# Changing a minibinder against a Halarchaeum protein

The target, a twin-arginine translocation signal domain-containing protein from Halarchaeum: MDRRTLLRGAGTVALAALAGCAGTESAESSLLVASEDFHFDDDGALVVTAVVSNVGDARHGATVVFAPEVNGELVERRIEVELGAHETRAVETTYGDVDEADVSSLELSVSLEDVR

The 67-residue starting binder: MSDDDYREFSFKFDPDQLDEEEELLENDDFDKLVEGAEEDDKESRKKILKKHKKEFLEFIKELKKKS

The two are predicted to dock like this:
């Protein structure tokens, strides 16, 4: 399986390491972006999807950072999520002002920040 | 914008029923997987499960390893 959609920011690992000096469950190792994808809906608008999973036994939260770069312009969106133990959450966001007909390039990344 | 532009769908997998849920997903029995969801949500949930089937299967397998 190609796992490029599972890339996460290195900074969140550092924060978890500082918080976890005493061997607590790490949010960094519990929350992951399992999948990211995009498509265009029936109106031609860009839809970005992230699947975020909690493999841990505790409730964890993060900011999901959607970072599509459309025609070289980054159009970031942020949503707060909290996931209980063993929960997977699919989040979709629609860019109503991004029309398929006007897209010449699109690079998508999704990451987690403020993992707690 | 965030109310209109975001949709979220939670998928909770019962640790006591992981074998059954894995089997349903492996057999593409999406109707059964979303049986308890709100009718308005069912098509969206099935599309998400179908599109990300491999990732959901891997998640279930990780949960089974911890069990």

The binder's first strand pairs with the target strand running from Thr88 to Thr94, while its third helix lies across the neighboring sheet. All structures and outcomes here are computed, and none has been checked by experiment. Each step is compared with the parent sequence, the best design so far.

## Step 1: D5Q

Binder Asp5 makes backbone hydrogen bonds with target Thr93 and Thr94. What does glutamine do here?

Result: The change is predicted to be harmless, and the parent sequence stays. Gln5 keeps those bonds and reaches target Arg77, but binder Met1 loses that residue, perhaps an even trade.

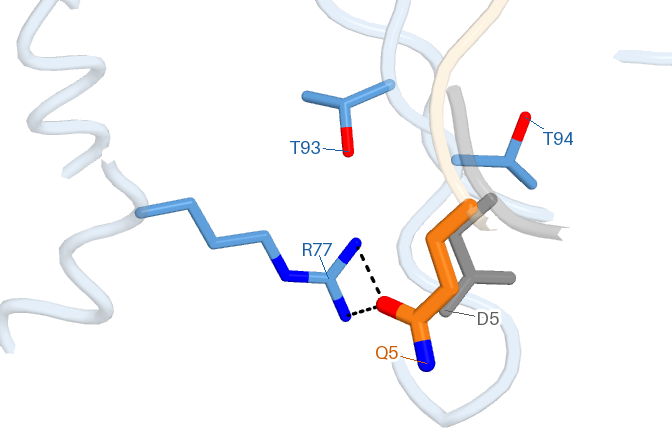
D5Q near target Arg77, Thr93 and Thr94, with the old side chain gray, the new one orange and target residues blue. In every panel, a dashed line is a polar contact in that particular model; only those that persist from model to model count as bonds in the text.

## Step 2: F11L/I48F/K54A

Binder Phe11 pairs with target Thr88, Ile48 rests on target Ala90, and Lys54 has no steady partner. How does this trio fare?

Result: It is predicted to diminish binding and is dropped. Both contacts survive, but the binder shifts and His52 loses its hydrogen bond to target Ser35.

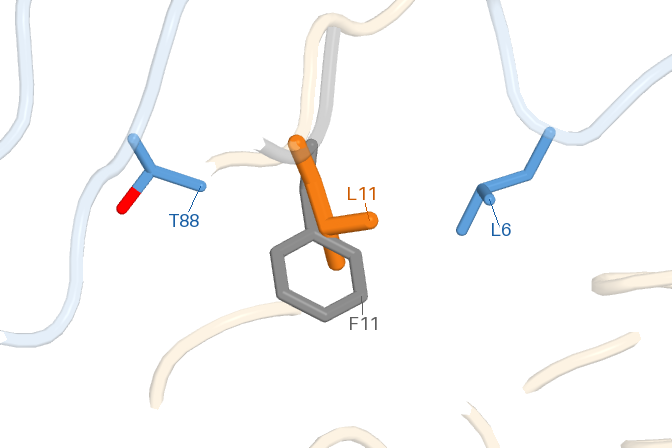
F11L near target Thr88, with the old binder overlaid on the new pose.

## Step 3: E21L/K32E/E62I

Binder Glu21, Lys32 and Glu62, one in each helix, lack steady target contacts. Does replacing them matter?

Result: The variant scores level with the parent sequence, which stays. The binder shifts, Ile62 grazes target Val55, and Phe59 leaves target Thr88.

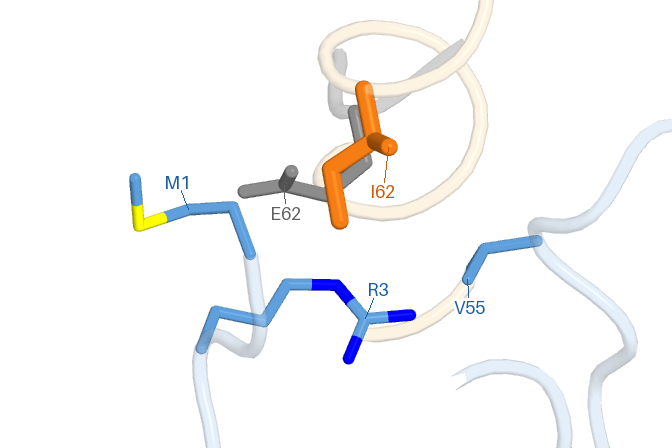
E62I near target Val55.

## Step 4: I48F

Binder Ile48, in the third helix, sits against target Ala90. What does phenylalanine do alone?

Result: It is computed to be strongly unfavorable and is discarded. No reliable pose emerges. The ring may fit poorly, although step 2 accommodates it alongside other changes.

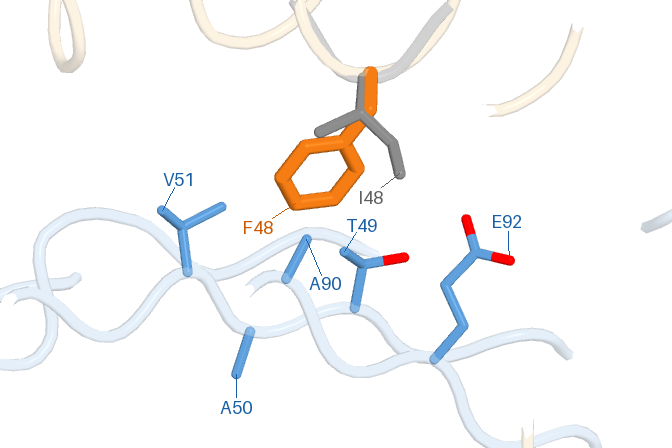
I48F overlaid on the earlier pose, near target Val51 and Ala90.

## Step 5: F9L/I48Y/F56H

Binder Phe9 pairs with target Ala90, which Ile48 also touches, and Phe56 covers target Thr88. What follows from replacing all three?

Result: The set is expected to reduce affinity and is dropped. The Ala90 contacts persist in a shifted pose, but His56 only brushes Thr88. Thinner packing there or bulk at 48 could be responsible.

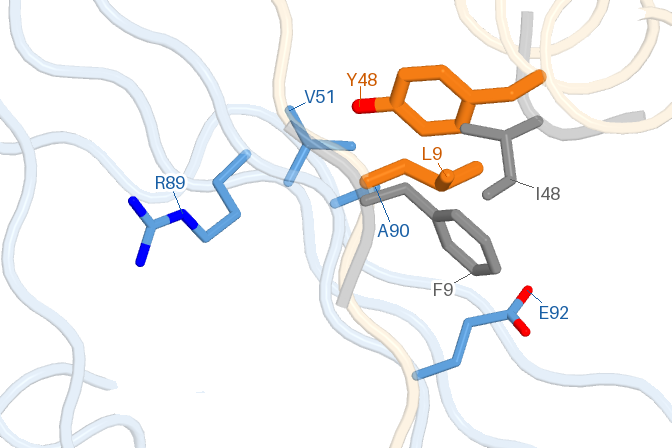
F9L/I48Y near target Val51 and Ala90.

## Step 6: F9Y/K12N/F59H

Binder Phe9 pairs with target Ala90, Lys12 touches target Glu87, and Phe59 spans target Ser53 to Val55 and His86 to Thr88. How do more polar rings and an uncharged residue 12 fare?

Result: Together they are predicted to boost binding, giving a new parent sequence. Tyr9 keeps the pairing, and Asn12 hardly reaches Glu87. His59 covers less but hydrogen-bonds to the His86 backbone, which phenylalanine's ring cannot do. That may help, though no change is isolated.

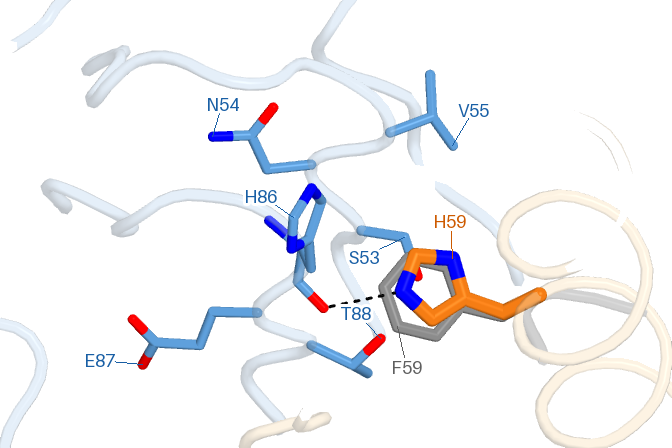
F59H near target Ser53, Val55 and His86, with the old binder overlaid on the new pose.

## Step 7: E8F/F13Q/E55T

Binder Glu8 forms a salt bridge with target Arg89, Phe13 skims target His86 and Thr88, and Glu55 lies on target Ala34 and Ser35. What happens when all are exchanged?

Result: The variant scores far below the parent sequence and is discarded. Its placement is uncertain; removing Glu8's charge is one possible cause.

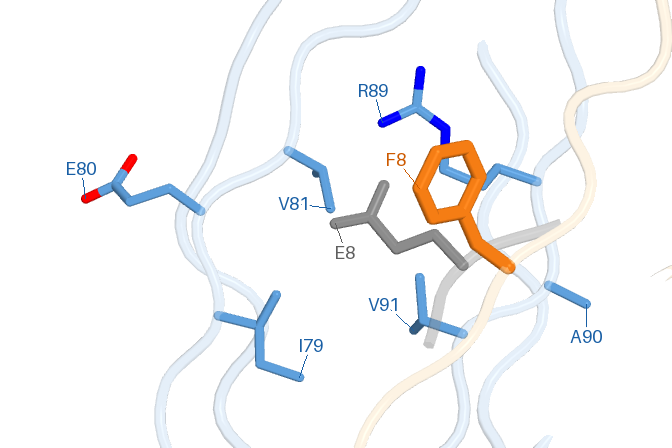
E8F near target Arg89 and Val91.

## Step 8: D3P/D5Y/H52Y

Binder Asp3 has no steady partner, Asp5 bonds through its backbone to target Thr93 and Thr94, and His52 contacts target Ser35 and Val51. What do proline and two tyrosines bring?

Result: They are expected to enhance affinity and are carried forward. In a shifted pose, Tyr5 lies against Thr94, which Pro3 grazes. Tyr52 trades the Ser35 hydrogen bond for packing that extends to target Thr49, and binder Asp4 gains a salt bridge with target Arg77. Broader coverage plausibly contributes.

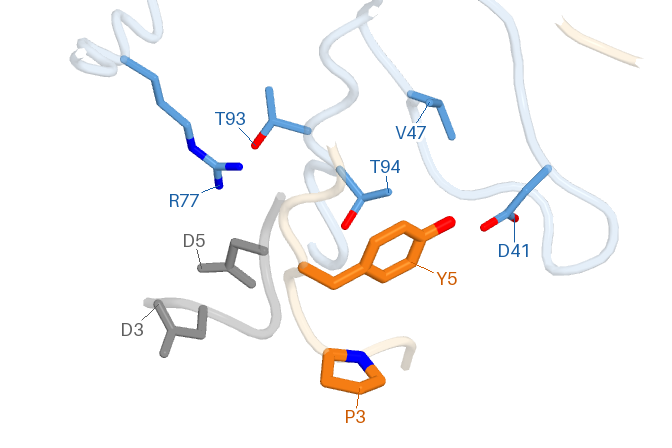
D5Y/D3P near target Arg77, Thr93 and Thr94.

## Step 9: S10A

Binder Ser10, in the strand, hydrogen-bonds to target Glu87 and Arg89. What does removing its hydroxyl do?

Result: Removal is predicted to be very harmful, so serine stays. Ala10 still touches Glu87 but makes neither bond, suggesting that the hydroxyl anchors these charged neighbors.

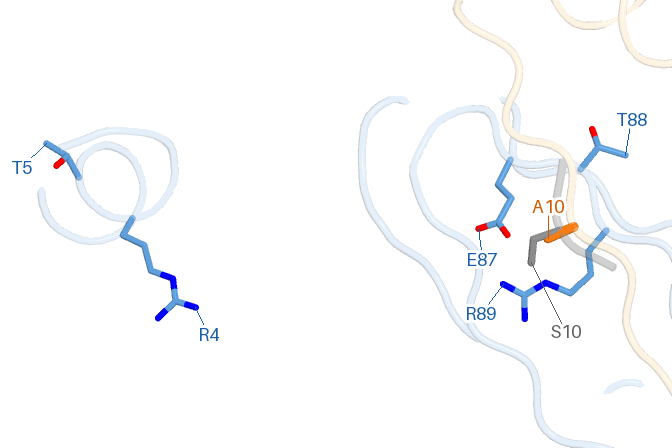
S10A near target Glu87 and Arg89.

## Step 10: Y52L

Binder Tyr52 covers target Ser35, Thr49 and Val51. How does leucine compare?

Result: Leucine scores far below tyrosine and is discarded, with no dependable pose. Since histidine also docks here, this patch may prefer a flat ring with a polar group.

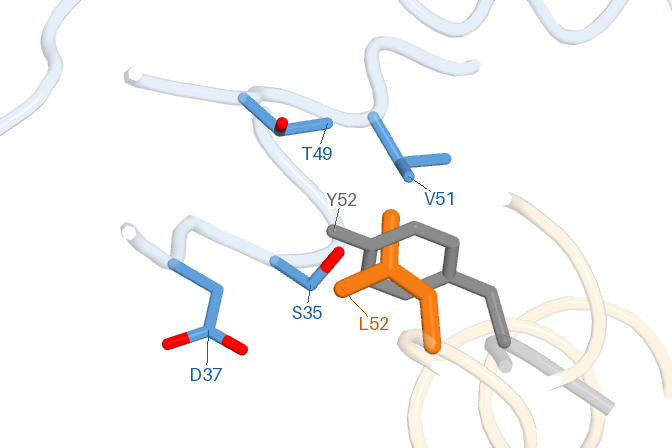
Y52L near target Ser35, Thr49 and Val51.

## Step 11: L63R

Binder Leu63, late in the third helix, nestles against target Val55 and His86. What does a positive charge do here?

Result: Arginine is expected to reduce affinity sharply and is dropped. It gains a salt bridge with target Asp57 and a hydrogen bond to the Val55 backbone, but leaves His86. The binder shifts, separating Ile48 from target Ala90 and Lys51 from target Asp37. The new bonds apparently cannot repay those losses.

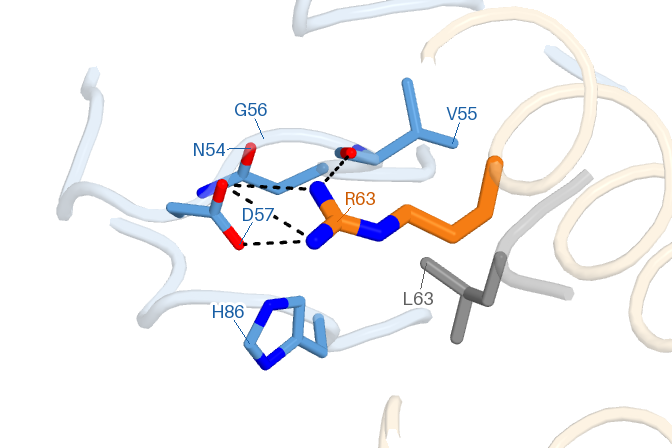
L63R near target Val55, Asp57 and His86.

## Step 12: S2D/E8D/S10L

Binder Ser2 hydrogen-bonds to target Asp43, Glu8 contacts target Arg89 and Val91, and Ser10 bonds to target Glu87 and Arg89. How does this combination compare?

Result: It is computed to be highly unfavorable, and the parent sequence stays. The pose moves, Asp2 has no steady partner, and the shorter Asp8 keeps the salt bridge but misses Val91. Leu10 packs without hydrogen bonding, a likely cost given step 9.

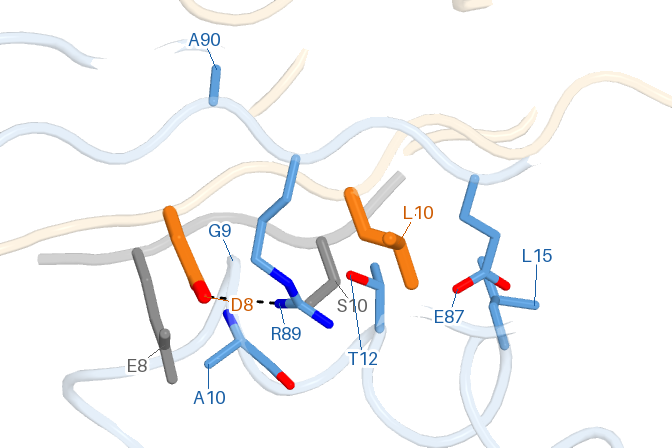
S10L/E8D near target Glu87 and Arg89.

## Step 13: E8I/F11I/A37M

Binder Glu8 engages target Arg89 and Val91, Phe11 pairs with target Thr88, and loop residue Ala37 has no steady contact. What do these hydrophobic replacements do?

Result: They are predicted to diminish binding greatly and are discarded. As in step 7, an uncharged residue 8 accompanies an unresolved pose, though the other changes may contribute.

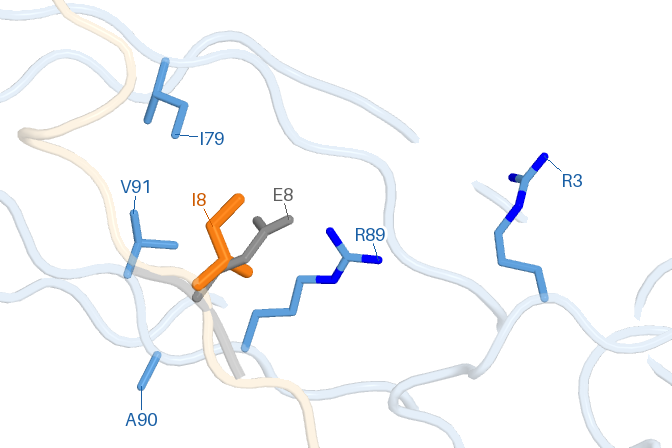
E8I near target Arg89 and Val91.

## Step 14: E21Y

Binder Glu21, in the first helix, has no steady target contact. Does tyrosine make a difference?

Result: It is predicted to be helpful and joins the parent sequence. Tyr21 has no steady partner either, so contacts leave the gain unexplained.

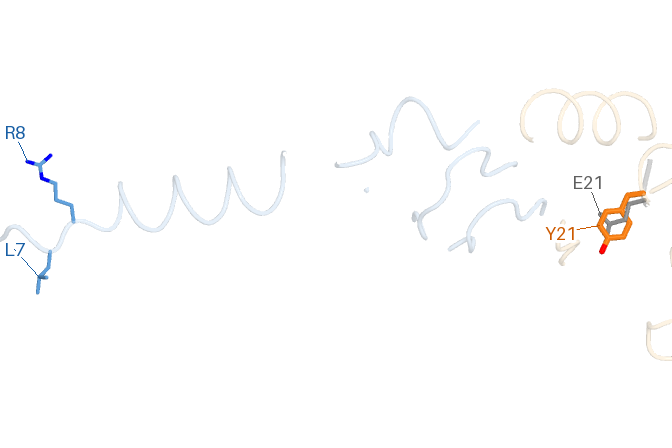
E21Y with target Leu7 and Arg8.

## Step 15: P15I/K51R/E62L

Binder Pro15 touches target His86 from a loop, Lys51 forms a salt bridge with target Asp37, and Glu62 skims target Val55. What is the effect of replacing them?

Result: The variant scores far below the parent sequence and is dropped. Ile15 keeps His86 and Leu62 packs against Val55, but Arg51 leaves Asp37 for target His39. The broken salt bridge may matter.

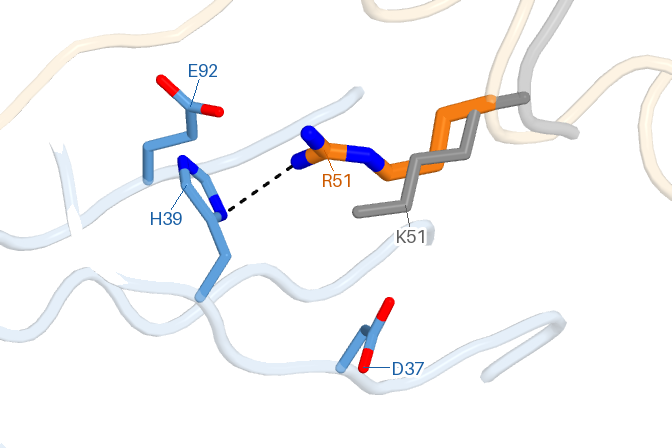
K51R near target Asp37 and His39.

## Step 16: Y5S/I48K/K66R

Binder Tyr5 lies on target Thr94, Ile48 touches target Ala90, and Lys66 bonds to the backbone of target Val55. How does this set fare?

Result: It is predicted to be very harmful and is discarded. Ser5 keeps only strand pairing, Lys48 has no steady contact, and Arg66 bonds to the backbone of target Ser29 instead. The binder shifts and Lys51 loses target Asp37, so several losses probably combine.

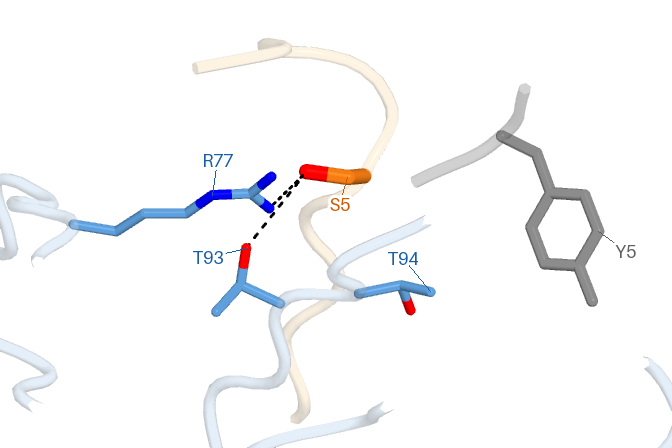
Y5S near target Thr94, with the old binder overlaid on the new pose.

## The resulting design

The best design comes from step 14 and carries D3P/D5Y/F9Y/K12N/E21Y/H52Y/F59H. It scores far above the start, with a confidently predicted interface.

Its sequence: MSPDYYREYSFNFDPDQLDEYEELLENDDFDKLVEGAEEDDKESRKKILKKYKKEFLEHIKELKKKS

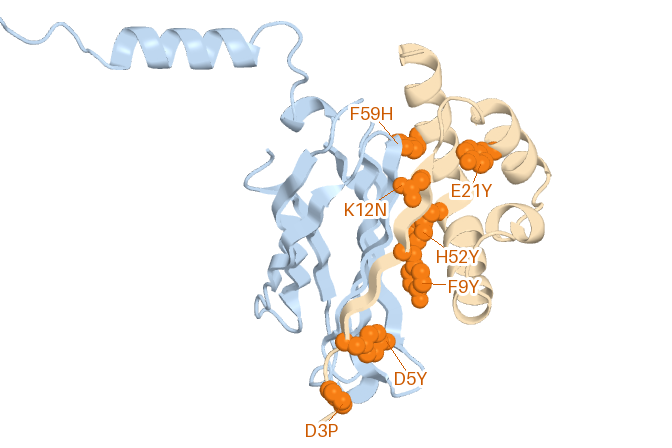
The final complex, with the target pale blue, the binder pale orange and changed side chains as orange spheres.

## What this target wants

The predictions favor a binder strand paired through residues 5, 7, 9 and 11 with target Thr94, Glu92, Ala90 and Thr88. Binder position 10 prefers a small hydroxyl side chain between target Glu87 and Arg89. Less certainly, position 8 wants glutamate for target Arg89 and Val91, and position 5 suits tyrosine against target Thr94.

On the binder's helix, they favor Ile48 on target Ala90, a polar ring at 52 over target Ser35, Thr49 and Val51, and Leu63 against target Val55 and His86. Lys51 at target Asp37 and His59 at the His86 backbone also fit, though neither is tested alone.

They disfavor losing the hydroxyl at 10, aromatic bulk at 48, leucine at 52 and arginine at 63, even though that arginine adds a salt bridge.